Substitutions in a minibinder against UPF0102 protein A3A32_00280

The starting design is a 78-residue helical minibinder. Its first two helices and their connecting loop sit against a helix and the neighboring loop and strand of the target, UPF0102 protein A3A32_00280 from the Parcubacteria group.

Target: MPAVQGIGEMGEKIAADYLRKTGCKIIEKNYGGKFSSGLIGGEIDIIAKKNGVIHFVEVKSSAAKNPPAEDYFPPEARVNEAKEKRLIKTALLWLTRHRMPLDSKWQIDILSCVIDAETLKAKIRYFPNAIAARF

Starting design: MEEDLSPEEQARARVRRILRRQKRLGVILSREELLLHYRLQRPKVYKDFVRAAGSEEAADRRYLEIVDEVKRELGIED

The predicted pose of the binder on its target:
């Protein structure tokens, strides 16, 4: 069992499992974070596909001793403008590098994962298309 | 359908569709990034465009011009 200090990795695993259960195919995890040079933009935690739509998923993980059921992170549109633009740019670069059309159907989602530090159970809130509208 | 258009007309229609979306998002790729995507995304389509233009150099130059023209059409500043 992973230690509590591995919350980010645990949250990403939980998010990936959640996405799979909702019908997504996971394409890639942790895109952009380890580029040695030339990377423009940010990092995307999970890239998945469902029903012909590419989902670029930002995972927000945290741990709480007794997580509140009603408290949302302000992650919806709460990603600041600079972060939002970095996520969009990174998504466009991923499409380029993976030979996908830039006019593909894609969206940027936010998935909040709050892990109970004692039970290791997770509360998930999924905000599809939270940052950019798709067409 | 785009298959009834010349290779240049097809490229212009594609660029217009892409740039409209990028303008709405507030994040616009450079013309060089758009050219790279065009070359990589549909190699057979790129080859048809090269044939119509006469060389890769001519095709690339023309594609960059099309991007610039569409940016002006849509009111996009670099």
């Amino acid at each position: 069992m992973p230690a509590v200090q591995g919350i980010g990795e645990m949250g990403e695993k939980i998010a990936a499992d959640y996405l799979r259960k909702t019908g997504c195919k996971i394409i890639e995890k942790n895109y952009g974070g380890k580029f040695s040079s030339g990377l423009i933009g940010g990092e995307i935690d999970i890239i998945a596909k469902k029903n012909g739509v590419i989902h670029f998923v930002e995972v927000k993980s945290s741990a709480a001793k007794n997580p509140p059921a009603e408290d949302y992170f302000p992650p919806e549109a709460r990603v600041n403008e600079a972060k939002e633009k970095r996520l969009i740019k990174t998504a466009l670069l991923w499409l380029t590098r993976h030979r996908m059309p830039l006019d593909s159907k894609w969206q940027i989602d936010i998935l909040s994962c709050v892990i109970d530090a004692e039970t290791l159970k997770a509360k998930i809130r999924y905000f599809p298309n939270a940052i950019a509208a798709r067409f | 359908m785009e298959e009834d258009l010349s290779p240049e007309e097809q490229a212009r229609a594609r660029v217009r569709r892409i740039l409209r979306r990028q303008k709405r998002l507030g994040v616009i790729l450079s013309r060089e990034e758009l050219l790279l995507h065009y070359r990589l995304q549909r190699p057979k389509v790129y080859k048809d465009f090269v044939r119509a233009a006469g060389s890769e150099e001519a095709a690339d130059r023309r594609y960059l011009e099309i991007v610039d023209e569409v940016k002006r059409e849509l009111g996009i500043e670099d």

Binder Ile18, Gln22, Leu25, Val27 and Leu29 cover a largely hydrophobic patch that includes target Ile88, Leu92, Leu102 and Trp106. Binder Arg17 and Glu33 form salt bridges with target Asp103 and Lys89, respectively, while binder His37, Leu40 and Gln41 line the target stretch from Thr96 to Leu102.

All structures and binding effects described here are computed and, however plausible, have not been measured. Each candidate is made from and compared with the template, the best design so far. Substitutions are always in the binder, and residues numbered above 78 always belong to the target.

(1) R17L/I18M/L40S replaces the arginine paired with target Asp103 and the side chains resting on Leu102 and Arg99. The predicted effect is negative. No reliable binding pose emerges, perhaps because a salt bridge and two packing contacts are disturbed at once.

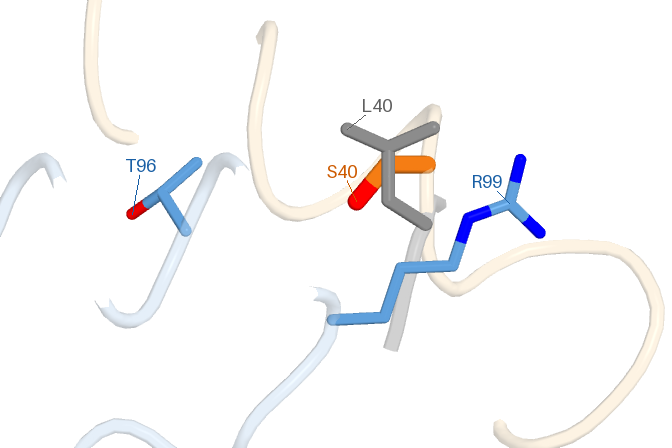
L40S near target Thr96 and Arg99, with the candidate laid onto the template's pose and, as in all close-ups, the old side chain gray, the new one orange and target residues blue. Each close-up shows one of several predicted models, with close polar atoms joined by dashes; the text counts only contacts that most of the models share.

(2) R24E/V45L alters Arg24, which lies against target Phe135, and Val45, which has no stable target contact. The pair is expected to enhance affinity and becomes the template. Neither new residue holds a contact. Elsewhere, binder Glu33 and Leu40 gain packing on target Leu93 and Thr96, while Arg17 loses its salt bridge and Arg21 its hydrogen bonds. The contacts offer no clear explanation, although a more negative binder may suit this lysine-rich site.

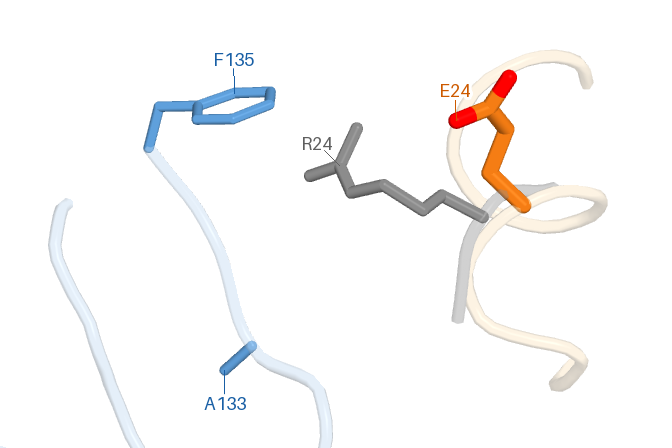
R24E beside target Ala133 and Phe135.

(3) L36E/H37N changes Leu36, which touches target Leu39 and Thr96, and His37, which packs against Thr96 and Leu102 and hydrogen-bonds to the Met100 backbone. This candidate is computed to be unfavorable, and its placement is uncertain. A carboxylate may be a poor replacement for leucine's nonpolar contacts, but the two substitutions are not separated.

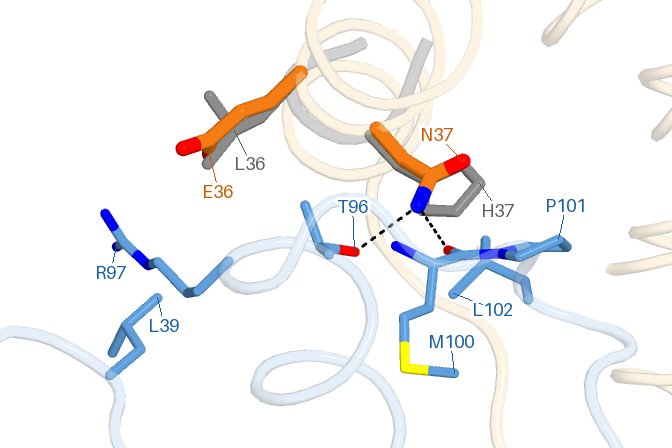
L36E and H37N with target Leu39, Thr96, Arg97 and Met100 to Leu102.

(4) H37N/L40T/P43E replaces the same histidine, the leucine lying across target Thr96 and Arg99, and a loop proline with no lasting target contact. The predicted effect is strongly positive, and all three are carried forward. Asn37 keeps the histidine's contacts and adds hydrogen bonds to Thr96 and the Leu102 backbone. Thr40 still touches Arg99, Glu43 stays free, and binder Arg14 and Arg17 pair with target Asp103. A short amide, able to donate and accept hydrogen bonds, plausibly fits this loop well, though no substitution can be credited alone. Since candidate 3 also carries Asn37, either Glu36 is the liability there or the asparagine needs its present companions.

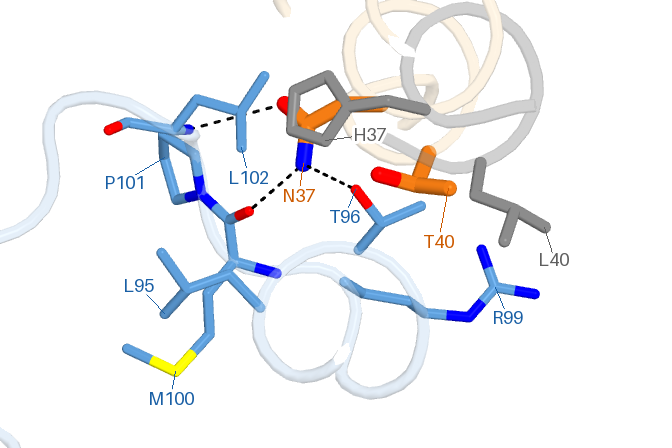
H37N and L40T with target Leu95, Thr96 and Arg99 to Leu102.

(5) L45V restores the original valine in helix 3, where the leucine makes no persistent target contact. The reversion is computed to be favorable and joins the template. Val45 grazes target Pro101, and binder Gln41 gains a hydrogen bond to the Arg99 backbone. The smaller side chain may let this end of the binder settle against the loop. This also suggests, without proving it, that Glu24 supplies the predicted gain in candidate 2.

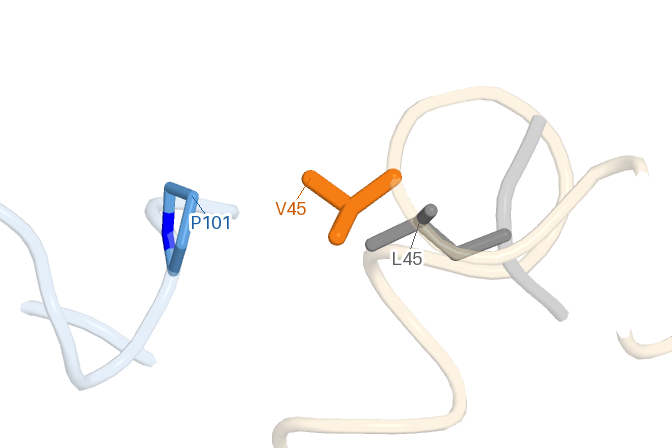
L45V near target Pro101.

(6) Q22E puts a charge on a helix 1 side chain that rests on target Leu92. Predicted affinity is essentially unchanged, and the template keeps Gln22. Glutamate makes the same contact, presumably because the two residues have nearly the same shape.

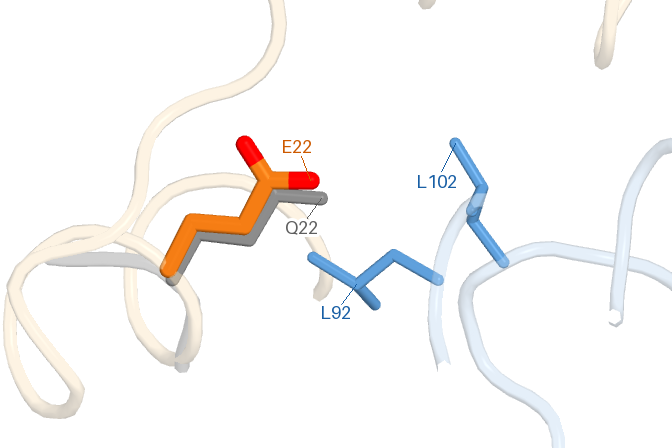
Q22E with target Leu92 and Leu102.

(7) Q22L makes that same neighbor of target Leu92 hydrophobic. It is expected to reduce affinity sharply. Leu22 and binder Ile18 now meet target Phe135, while binder Arg21 and Leu25 lose Trp106. Leucine seems to favor a different, poorer packing arrangement, whereas the unbranched, polar-tipped glutamine and glutamate both stay on Leu92.

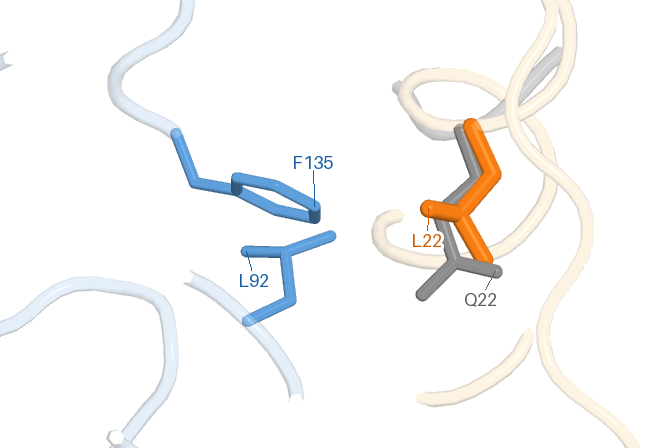
Q22L with target Leu92 and Phe135, the template binder laid onto the candidate's pose.

(8) R14S/V27L/E33A affects a marginal contact with target Asp103, the valine nestled among Lys85, Ile88 and Lys89, and the glutamate that pairs with Lys89 and touches Leu93. The combination is computed to be highly unfavorable. Ser14 hydrogen-bonds to Asp103, but Leu27 misses Lys85 and Ala33 makes no stable contact. Binder Gln22, Leu29 and Asn37 also lose packing on the target helix, so a looser fit along that helix is the likely cost.

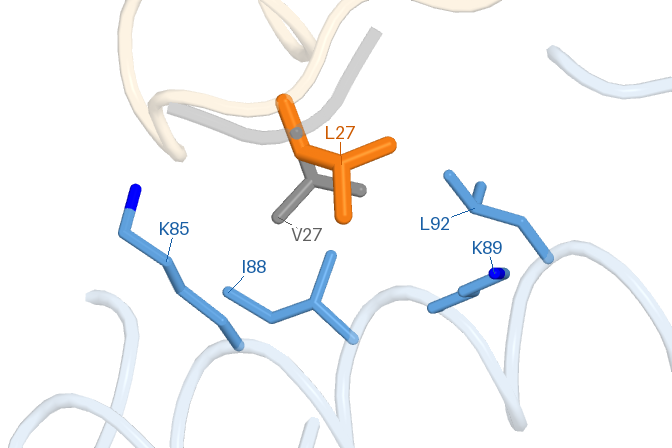
V27L with target Lys85, Ile88, Lys89 and Leu92.

(9) R21P removes an arginine that packs against target Trp106 and hydrogen-bonds to its backbone. The predicted effect is neutral, and Arg21 is retained. Pro21 holds no contact, so the arginine's interactions appear dispensable. The tolerance is surprising, as proline usually strains a helix.

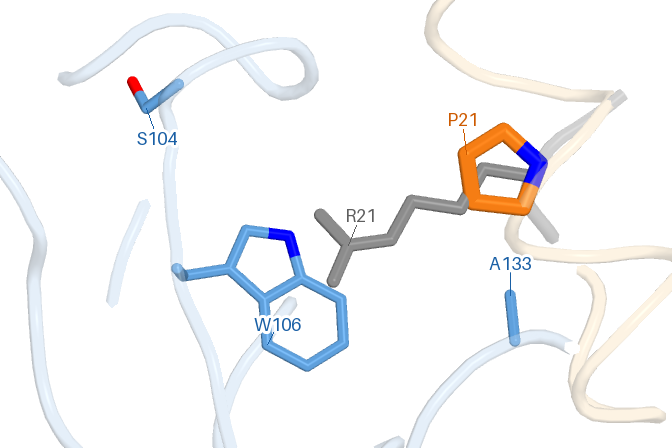
R21P near target Ser104, Trp106 and Ala133.

(10) L34N/N37D/Q41I changes a leucine that brushes target Leu102, the asparagine bonded to Thr96, Met100 and Leu102, and the glutamine that binds the Arg99 backbone and touches Pro101. Together they are expected to reduce affinity. Asn34 has no stable contact, Asp37 keeps only Leu102, and Ile41 only Pro101. Neither aspartate nor isoleucine has a side-chain hydrogen-bond donor, which probably leaves target carbonyls without partners.

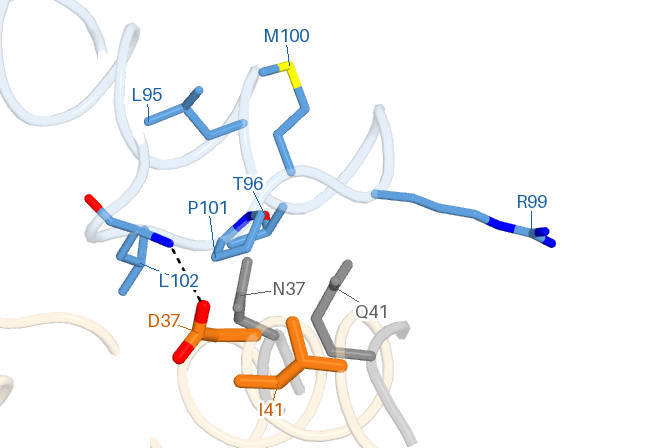
N37D and Q41I with target Leu95, Thr96 and Arg99 to Leu102.

(11) N37Q/T40K/Q41N swaps the lengths of the two amides bound to the target loop and replaces the threonine resting on Arg99. Here the predicted effect is negative. Gln37 keeps the Met100 hydrogen bond but loses those to Thr96 and Leu102, and Asn41 packs on Arg99 without bonding to it. Lys40 gains a backbone hydrogen bond to Arg99 but brings a like charge close to it. Mismatched reach and repulsion may both contribute.

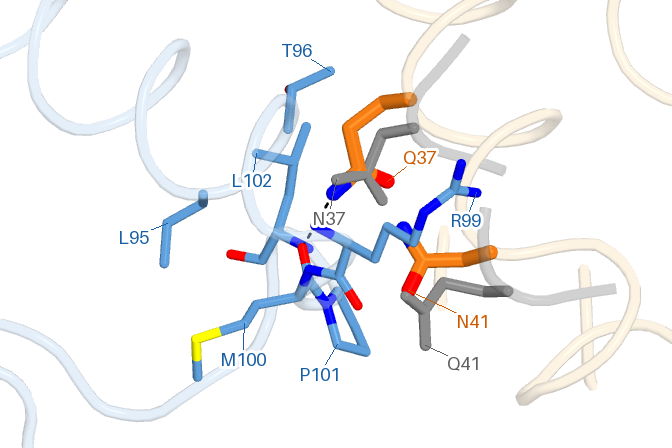
N37Q and Q41N with target Leu95, Thr96 and Arg99 to Leu102.

(12) N37V/T40Y again replaces the hydrogen-bonding asparagine and the threonine beside target Arg99. A large reduction in affinity is expected, and the binder cannot be placed with confidence. Valine's side chain cannot form the asparagine's bonds, and tyrosine may crowd the loop.

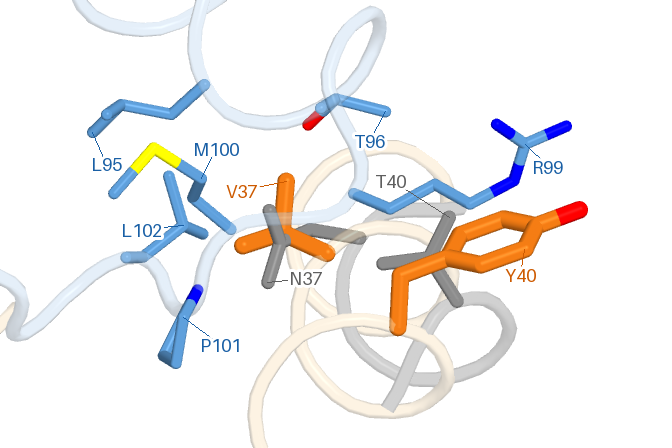
N37V and T40Y with target Leu95, Thr96 and Arg99 to Leu102, the candidate laid onto the template's pose.

(13) R21L/L29F alters the arginine on target Trp106 and the loop leucine set among Lys89, Leu92 and Leu102. The predicted effect is strongly negative, with no dependable pose. Because position 21 tolerates even proline, the likelier cause is a phenylalanine too bulky for the leucine's space, though it is not tested alone.

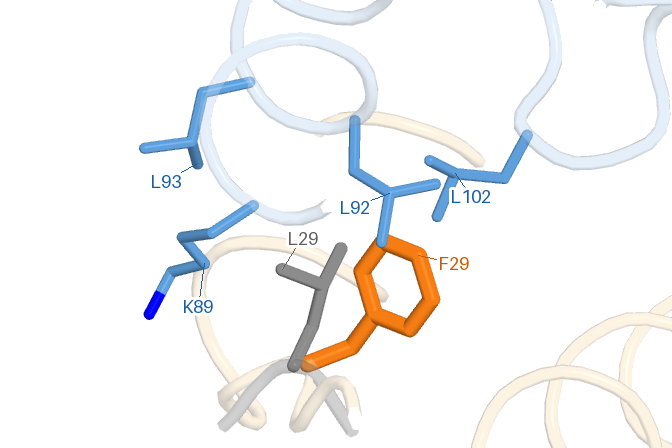
L29F with target Lys89, Leu92, Leu93 and Leu102, the candidate laid onto the template's pose.

(14) E33Q neutralizes the glutamate that pairs with target Lys89 and packs against Leu93. Affinity is expected to stay about the same, and the template keeps Glu33. Gln33 loses the salt bridge but retains Leu93, and binder Leu36 picks up target Thr96. The charge pair thus seems to add little, as is common for exposed salt bridges.

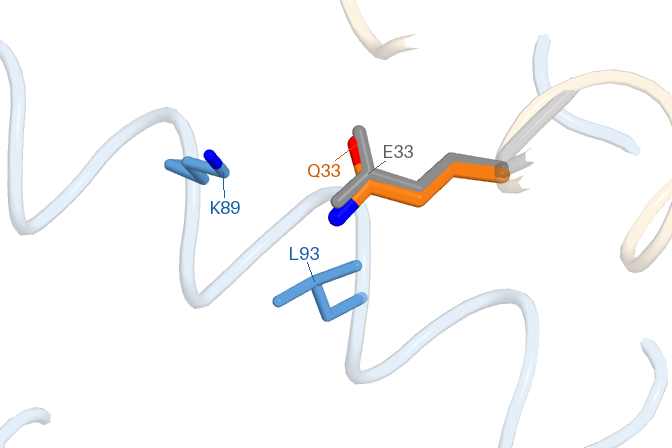
E33Q with target Lys89 and Leu93.

(15) Q41D shortens and charges the residue that bonds to the target Arg99 backbone and touches Pro101. The substitution is computed to be unfavorable. Asp41 keeps Pro101 but loses the hydrogen bond, likely because it lacks both the reach and the donor group. Isoleucine and asparagine at this position also lack that bond.

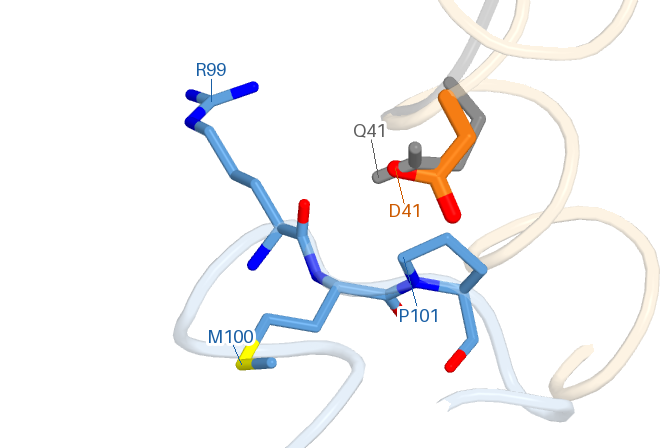
Q41D with target Arg99, Met100 and Pro101.

(16) L25G/Q41H/V45L changes the leucine packed against target Ile88 and Trp106, the glutamine bonded to Arg99, and the valine grazing Pro101. This candidate is expected to reduce affinity greatly. The binder shifts, Gly25 only skims the target helix, and binder Val27 and Arg17 lose contacts with Lys85, Ile88 and Asp103. His41 preserves the Arg99 bond. Suspicion therefore falls mainly on glycine, which removes hydrophobic packing and can destabilize a helix, with Leu45 probably adding to the cost.

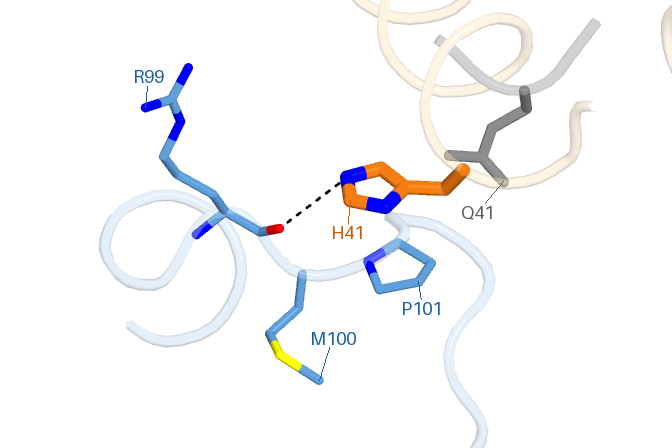
Q41H with target Arg99, Met100 and Pro101, the template binder laid onto the candidate's pose.

The best design overall is candidate 5, which differs from the start by R24E/H37N/L40T/P43E. Its interface is modelled with confidence, and its predicted affinity is much improved.

Final design: MEEDLSPEEQARARVRRILRRQKELGVILSREELLLNYRTQREKVYKDFVRAAGSEEAADRRYLEIVDEVKRELGIED

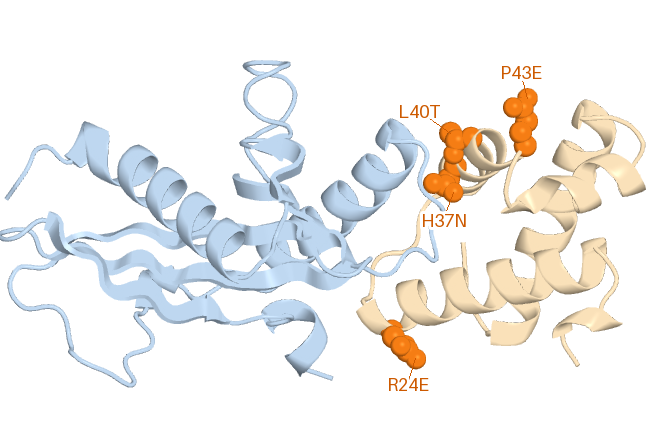
The whole final complex, with the target pale blue, the binder pale orange and side chains that differ from the start as orange spheres.

For this target, the predictions favor a close aliphatic fit on the hydrophobic patch, with binder Leu25, Val27 and Leu29 covering target Ile88, Lys89, Leu92, Leu102 and Trp106, and glutamine or glutamate at position 22. Along the target loop they favor hydrogen-bonding side chains of the right length: Asn37 for Thr96 and the Met100 and Leu102 backbones, and Gln41 for the Arg99 backbone, supported by the compact Thr40 and Val45. Binder Arg17 and Ile18 remain beside target Asp103 and Leu102, whereas Arg21 and the charge of Glu33 appear optional. The predictions argue against leucine at 22 or 45 and aspartate at 41. On weaker evidence from combined substitutions, they also disfavor glycine at 25, larger residues at 27 or 29, glutamate at 36, replacement of Asn37, and lysine or tyrosine at 40.